# Antibody mutations against a Streptomyces P/Homo B domain

The target was the P/Homo B domain of the transglutaminase-activating metalloprotease from Streptomyces mobaraensis.

Target sequence: TVNTTGGGSVFENTTQVAIPDAGAAVTSPIVVTRSGNGPSALKVDVNITHTYRGDLTIDLVAPNGKTWRLKNSDAWDSAADVSETYTVDASSVSANGTWKLKVQDVYSGDSGTIDKWRLTF

Starting antibody Fv, with heavy (HC) and light (LC) chains each numbered sequentially: VH: EVQLVQSGAEVKKPGSSVKVSCKASGGSSGKYLISWVRQAPGQGLEWMGGIPNTFGITNYAQKFQGRVTITADESTSTAYMELSSLRSEDTAVYYCARWSKIPGNPGGIDISWGQGTLVTVSS VL: NFMLTQPHSVSESPGKTVTISCTRSSGSIRSNDVYWYQQRPGSAPTTVIYRFINRASGVPDRFSGSIDSSSNSASLTISGLKTEDEADYYCQSYDRSVREVVFGGGTKLTVL

Predicted starting complex, target first:
Amino acid sequence: TVNTTGGGSVFENTTQVAIPDAGAAVTSPIVVTRSGNGPSALKVDVNITHTYRGDLTIDLVAPNGKTWRLKNSDAWDSAADVSETYTVDASSVSANGTWKLKVQDVYSGDSGTIDKWRLTF
Amino acid sequence: EVQLVQSGAEVKKPGSSVKVSCKASGGSSGKYLISWVRQAPGQGLEWMGGIPNTFGITNYAQKFQGRVTITADESTSTAYMELSSLRSEDTAVYYCARWSKIPGNPGGIDISWGQGTLVTVSS
Amino acid sequence: NFMLTQPHSVSESPGKTVTISCTRSSGSIRSNDVYWYQQRPGSAPTTVIYRFINRASGVPDRFSGSIDSSSNSASLTISGLKTEDEADYYCQSYDRSVREVVFGGGTKLTVL
């Protein structure tokens, strides 16, 4: 189920998505209704529960398929959970359409969920 | 339980290189990290760098960048640390430590230490 | 780019309780996990606590870890002190901004 909320500049998805342990990437969509291109400083707030955040890669995928790597994996980073704000330059991309947060757990032994994420134009 | 056995003590001249090995035996196979940590006489622990056993980025402490090379051979379960351009202040005990996830225990971490390898650099 | 500061030494009598602090110089102590190691004289280090509070296998209940956000520190507490606890203790964390492991300077525990 895809959920989007927000008037004008803020859009979020609060539906949890399970992240398989060492499995295929999962996505969480946000449908954005907004004319024009994205801003040069598109704000991406991400909340993930996970027992080993270093296992995770996180990408933002624009409606046209352009992808930004928000977080690389880091085998040394054993801390739990992701609660981060990322910024990307989305000025070359039309804002209108379906954006996706793509998360993959790339090492075995831990698991988690995408709890929520938010785009602020 | 995982046992880490390091190569024997070495006496080196200034300007030369040393390569210390760290072989894992026992325990289960899987993903792990190997750290190299040294301890000069009477001093504390100093991290030098480390390497995951799978494809990944080897991290080096800035202090040793350019002088240390850390490698691993998964087929022999052995990690190596090579320190070049040795100086007398490199005299220390060099430890490997293996950091791995505990199977079936999310968030669980097992850290085993090797016995240490004394490297003496005498002028 | 942070340092971990520990007291140089602590001492206490058998049966009593000691706490060893590990204070992070910049950024939050909660940003990356803190680990604790014990090193008895002449021996390799052994792991006592992983990820702030979890005892390593075989470590007695009298060893515990904690966090104090107000002082920006983690602590190792040893209750019911025994003479065999006499050792150096090191905390360790990870600075993900520079991808470096950071050790504290170590604390010599004397059991009188």
């Amino acid at each position: 189920t895809v959920n989007t909320t927000g008037g004008g500049s803020v859009f979020e998805n609060t539906t949890q998505v399970a992240i398989p342990d060492a499995g295929a990437a999962v996505t969480s969509p946000i449908v954005v209704t907004r004319s024009g291109n994205g801003p040069s400083a598109l704000k991406v707030d991400v909340n993930i529960t996970h027992t080993y955040r270093g296992d995770l890669t996180i990408d933002l995928v624009a409606p046209n398929g352009k992808t930004w790597r928000l977080k690389n994996s880091d085998a040394w980073d054993s801390a739990a959970d992701v609660s981060e704000t990322y910024t990307v330059d989305a000025s070359s991309v039309s804002a209108n359409g379906t954006w996706k947060l793509k998360v993959q757990d790339v090492y075995s032994g831990d698991s988690g969920t995408i709890d929520k994420w938010r785009l602020t134009f | 339980e995982v046992q880490l056995v390091q190569s024997g003590a070495e006496v080196k001249k200034p300007g030369s290189s040393v390569k210390v090995s760290c072989k894992a035996s026992g325990g289960s196979s899987g993903k792990y990290l190997i750290s190299w940590v040294r301890q000069a006489p009477g001093q504390g622990l100093e991290w030098m760098g480390g390497i995951p056993n799978t494809f990944g980025i080897t991290n080096y402490a800035q202090k040793f960048q350019g002088r240390v090379t850390i490698t691993a051979d998964e087929s022999t379960s052995t990690a190596y640390m090579e320190l070049s351009s040795l100086r007398s202040e490199d005299t220390a005990v060099y430890y490997c430590a293996r950091w791995s996830k505990i199977p079936g225990n999310p968030g669980g971490i097992d850290i085993s230490w090797g016995q240490g390898t004394l490297v003496t650099v005498s002028s | 780019n942070f340092m971990l500061t520990q007291p140089h030494s602590v001492s206490e009598s058998p049966g009593k309780t000691v706490t060893i602090s590990c204070t992070r110089s910049s950024g939050s102590i909660r940003s990356n996990d803190v680990y604790w190691y014990q090193q008895r004289p002449g021996s390799a280090p052994t792991t006592v606590i992983y990820r702030f509070i979890n005892r390593a296998s075989g470590v007695p209940d009298r060893f515990s870890g904690s966090i104090d956000s107000s002082s920006n520190s983690a602590s190792l507490t040893i209750s019911g002190l025994k003479t065999e606890d006499e050792a150096d203790y090191y905390c360790q964390s990870y600075d993900r901004s520079v991808r470096e492991v950071v050790f504290g300077g170590g604390t010599k525990l004397t059991v009188l």

All structures and outcomes here were computed, and none was confirmed by experiment.

## The loops around target Tyr52, Trp76 and Ser78

Round 1 combined HC Lys31Tyr, HC Ile34Val and LC Val101Ile. The lysine had rested against target Tyr107, and the other two lay by target Trp76. Predicted binding was unchanged, so the starting design stayed. The new tyrosine also reached target Tyr52 and Ala75, but contacts lost elsewhere may have offset this.

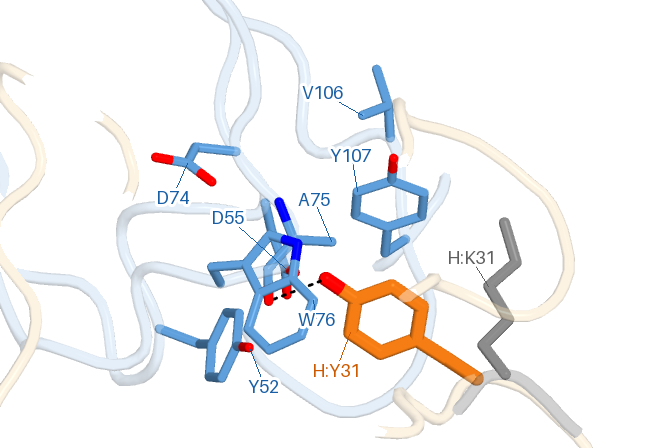
HC Lys31Tyr near target Tyr52, Ala75 and Tyr107, with the old side chain gray, the new one orange and target residues blue. Here and below, any dashes link polar atoms that lie close in one sampled model; the discussion ignores those that don't recur across predictions.

Round 2 tried HC Trp99Met, LC Asn32Asp and LC Phe52Gly. The tryptophan had touched target Tyr52 and Ser78, the asparagine had hydrogen-bonded to target Asp77, and the phenylalanine had no lasting contact. The set was computed to be neutral and was dropped. LC Asp32 paired with target Arg53 but sat near target Asp77, so attraction and repulsion may have balanced.

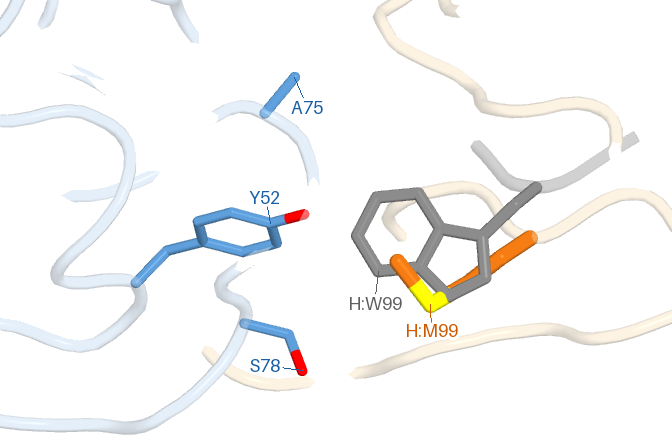
HC Trp99Met beside target Tyr52, Ala75 and Ser78.

Round 3 introduced HC Ser35Val, HC Lys101Trp and LC Arg51Leu. The serine had grazed target Trp76, the CDR-H3 lysine had formed salt bridges with target Asp55 and Asp110, and the arginine had hydrogen-bonded to the target backbone at Thr51 and Ser78. The design ranked lower and was discarded. The tryptophan lay against target Tyr52 and Ser78, and the leucine lost contact. Leaving the acidic pair without the lysine's charge was a plausible cost.

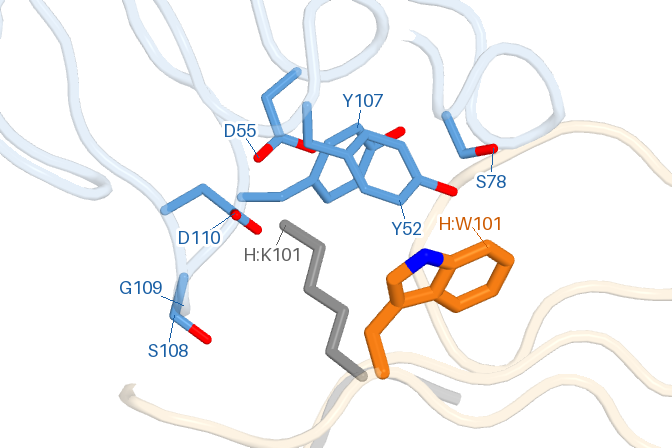
HC Lys101Trp among target Tyr52, Asp55, Ser78 and Asp110.

## The light chain loops and target Arg53

Round 4 made only LC Phe52Asn, at a CDR-L2 position with no stable target contact. It was predicted to be harmless but was not kept. The asparagine also found no partner, suggesting that this side chain mattered little.

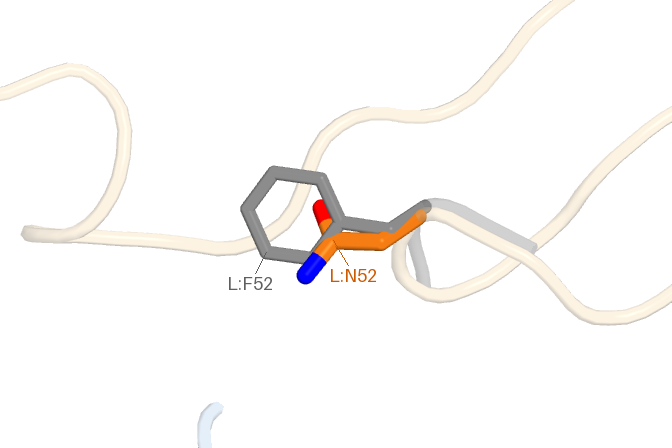
LC Phe52Asn, with no target residue close enough to draw.

Round 5 paired LC Tyr35His with LC Arg96Ser. The tyrosine had hydrogen-bonded to target Ser78, while the arginine lay against target Arg53 and formed salt bridges with target Asp77 and Glu84. Predicted binding was weaker, and both were dropped. The histidine no longer reached the target and the serine only skimmed it, so the shorter side chains probably gave up useful polar bonds.

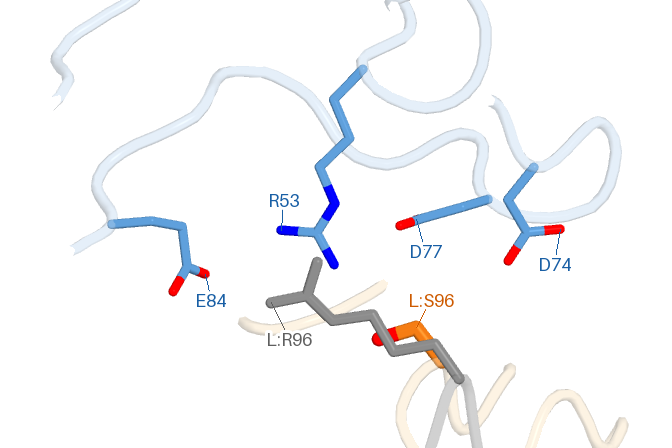
LC Arg96Ser near target Arg53, Asp77 and Glu84.

Round 6 tested LC Arg51Met and LC Arg96Glu, replacing the arginines that held the target backbone and target Asp77 and Glu84, respectively. The design ranked level with the start, which stayed. The methionine lost contact, while the glutamate formed a salt bridge with target Arg53, perhaps in compensation. HC Lys101 also lost its salt bridges, though HC Lys31 picked up target Asp110.

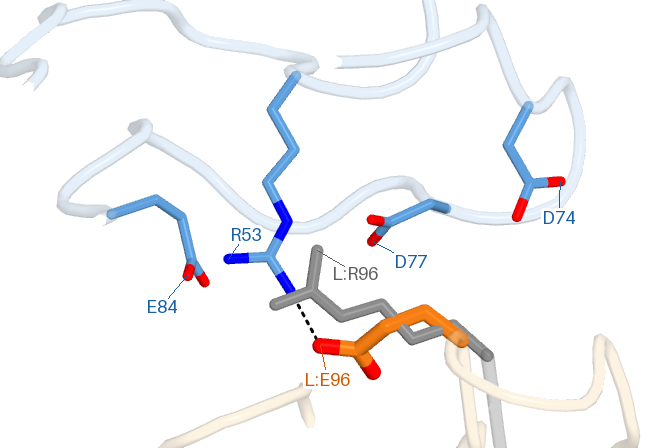
LC Arg96Glu near target Arg53, Asp77 and Glu84.

## The surface around target Ala75

Round 7 made HC Pro52Asp in CDR-H2, where the proline had only brushed target Ala75 and Trp76. Predicted binding was stronger, and this became the best design so far. The aspartate settled against target Ala75 and hydrogen-bonded to target Tyr107, while HC Lys31 gained hydrogen bonds to target Ala75 and Ser108. A side chain able to accept a hydrogen bond probably helped seat both loops.

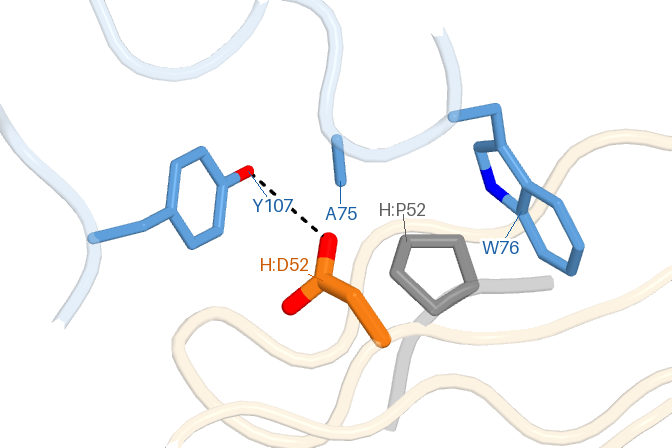
HC Pro52Asp beside target Ala75, Trp76 and Tyr107.

Round 8 combined HC Asp52Glu with LC Asn32Asp. The aspartate had held target Ala75 and Tyr107, and the asparagine now scarcely reached target Arg53 and Asp77. The pair ranked slightly higher and was carried forward. HC Glu52 traded the hydrogen bond for packing against target Tyr107, and LC Asp32 formed a salt bridge with target Arg53. Either could have supplied the gain.

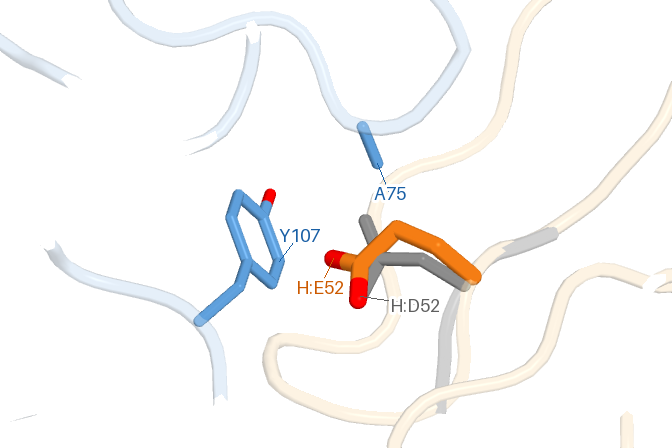
HC Asp52Glu beside target Ala75 and Tyr107.

Round 9 tried HC Leu33Ala, HC Glu52Asp and LC Ile53Thr. The leucine had covered target Ala75 and Trp76, the glutamate had touched target Ala75 and Tyr107, and the isoleucine had no regular partner. This was a far poorer predicted binder and was discarded. The alanine reached only target Trp76, and HC Lys31 lost its hydrogen bonds. Since aspartate had served well at HC position 52 before, the loss of leucine's hydrophobic bulk was the likeliest cause, though it was not tested alone.

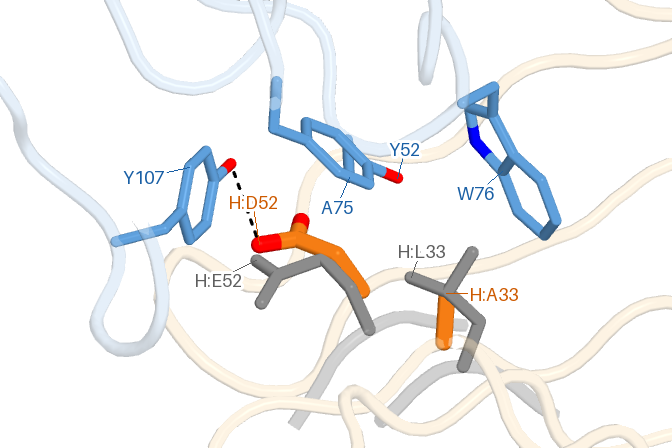
HC Glu52Asp and HC Leu33Ala near target Tyr52, Ala75, Trp76 and Tyr107.

## CDR-H3, CDR-H1 and the light chain rim

Round 10 made HC Lys101Leu and HC Gly107Ser. The lysine had bridged target Asp55 and Asp110 and bonded to the target backbone at Ser108 and Gly109, while the glycine backbone bonded to target Asp110. The pair was computed to be unfavorable and was dropped. Neither new residue kept hold of the target. Leucine could offer no charge, and serine may have restricted the loop's backbone.

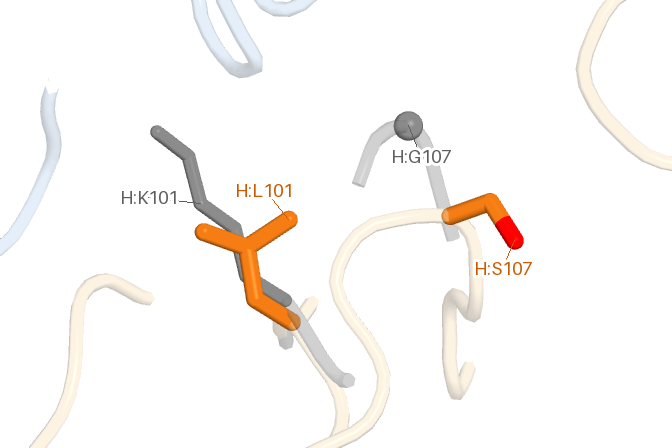
HC Lys101Leu and HC Gly107Ser, with the old binder laid onto the new pose and no target residue close enough to draw.

Round 11 joined HC Lys31Tyr to LC Arg51Ser. By now the lysine touched target Tyr52, Ala75 and Tyr107 and paired with target Asp55, while the arginine still held the target backbone. Predicted binding hardly moved, and neither was kept. The tyrosine hydrogen-bonded to target Tyr52, possibly making up for the salt bridge. The serine lost the backbone bonds, which again appeared dispensable.

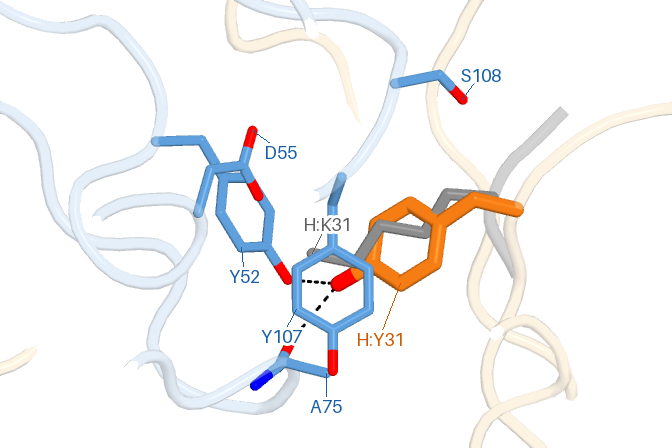
HC Lys31Tyr among target Tyr52, Asp55, Ala75 and Tyr107.

Round 12 introduced HC Ser35Val, HC Pro106His and LC Arg96Val. The serine had touched target Trp76, the proline target Thr51, and the arginine target Arg53 and Asp77. The set was predicted to be slightly harmful and was left behind. Contact faded at every mutated site, so the small cost could not be assigned to any one.

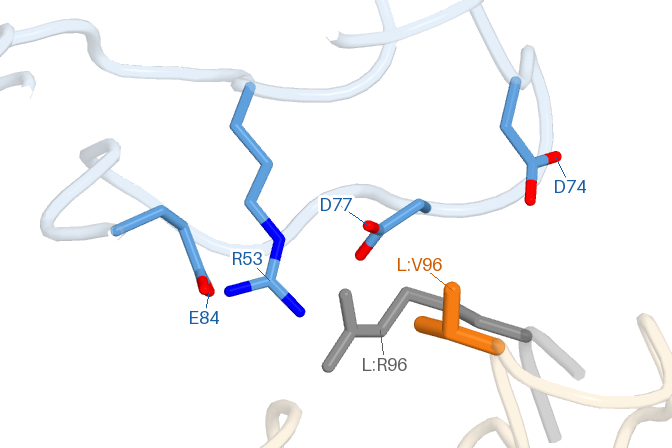
LC Arg96Val near target Arg53, Asp77 and Glu84.

Round 13 combined HC Lys31Phe with LC Glu100Asp. The lysine had its contacts around target Asp55 and Tyr107, whereas the glutamate had none that lasted. Ranking slightly higher, this became the best design so far. The phenylalanine lay against target Ala75 and Tyr107 and kept the backbone bond to target Ser108, while LC Asp100 stayed clear. HC Glu52 gained a hydrogen bond to target Tyr107, which may have contributed.

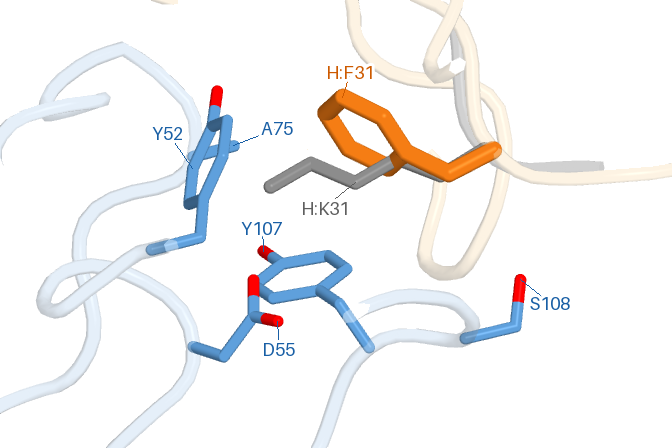
HC Lys31Phe among target Ala75, Tyr107 and Ser108.

Round 14 made the reversal HC Phe31Lys, removing the ring from target Ala75 and Tyr107. The ranking was about the same, so phenylalanine stayed. The lysine recovered its salt bridge to target Asp55, and HC Glu52 lost its hydrogen bond. The two arrangements seemed equivalent, so phenylalanine alone could not be credited with the previous gain.

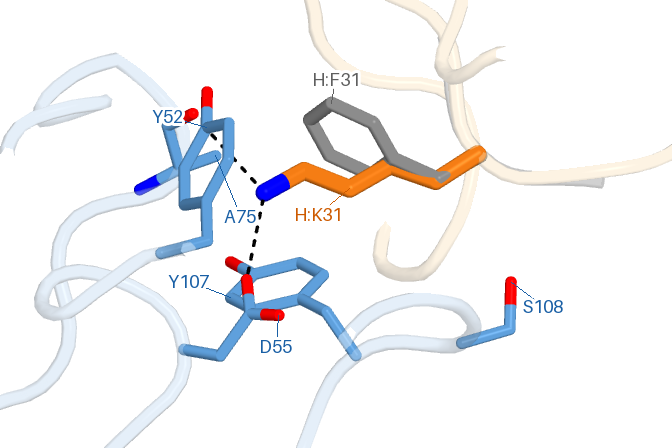
HC Phe31Lys among target Tyr52, Asp55, Ala75 and Tyr107.

Round 15 tried HC Trp99Leu, LC Ile53Thr and LC Ala56Ser, at positions that then had no consistent target contact. Predicted binding was slightly stronger, and all were kept. The leucine just grazed target Tyr52 and the others remained clear, so their own contacts did not explain the gain. A new salt bridge from LC Arg99 to target Asp74 may have helped.

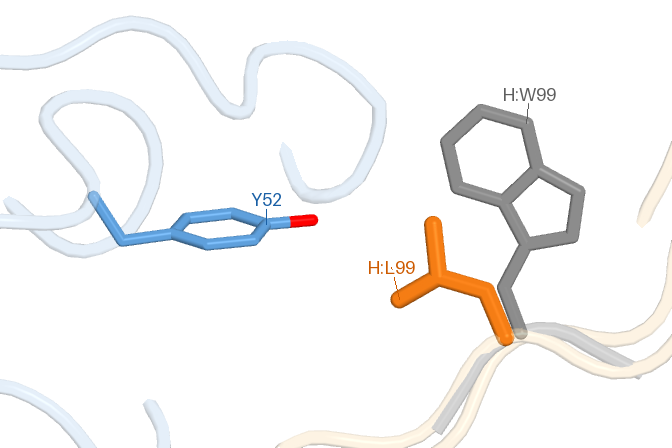
HC Trp99Leu beside target Tyr52.

## The whole interface

The best design overall came from round 15. Relative to the start, it carried HC Lys31Phe, Pro52Glu and Trp99Leu, and LC Asn32Asp, Ile53Thr, Ala56Ser and Glu100Asp. It ranked far higher than the start, and its interface was predicted with confidence.

Final sequence: VH: EVQLVQSGAEVKKPGSSVKVSCKASGGSSGFYLISWVRQAPGQGLEWMGGIENTFGITNYAQKFQGRVTITADESTSTAYMELSSLRSEDTAVYYCARLSKIPGNPGGIDISWGQGTLVTVSS VL: NFMLTQPHSVSESPGKTVTISCTRSSGSIRSDDVYWYQQRPGSAPTTVIYRFTNRSSGVPDRFSGSIDSSSNSASLTISGLKTEDEADYYCQSYDRSVRDVVFGGGTKLTVL

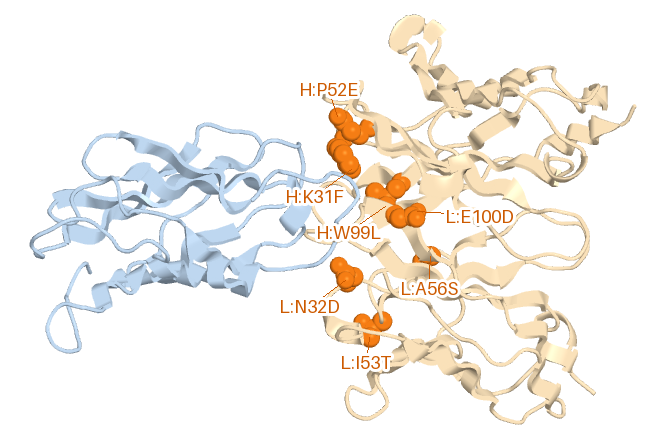
The final complex, with the target pale blue, the binder pale orange and side chains that differ from the start as orange spheres.

The predictions favored an acidic side chain at HC position 52, beside target Ala75 and Tyr107, the only site where a lone mutation brought a gain. Combined mutations pointed to keeping hydrophobic HC Leu33 against target Trp76, positive HC Lys101 between target Asp55 and Asp110, and HC Gly107 next to that acidic patch. HC position 31 accepted lysine or an aromatic ring.

On the light chain, the favored design was largely polar at the interface: LC Asp32 met target Arg53, LC Asp33 and LC Tyr35 bonded to target Ser78, and LC Tyr94 and LC Arg99 engaged target Asp74. LC position 96 appeared to suit a long side chain of either charge, while LC positions 51 and 52 were tolerant. The predictions disfavored designs that shrank HC Leu33, put a hydrophobic residue in place of HC Lys101, or shortened LC Tyr35 and LC Arg96 together, although each of these was seen only in combination.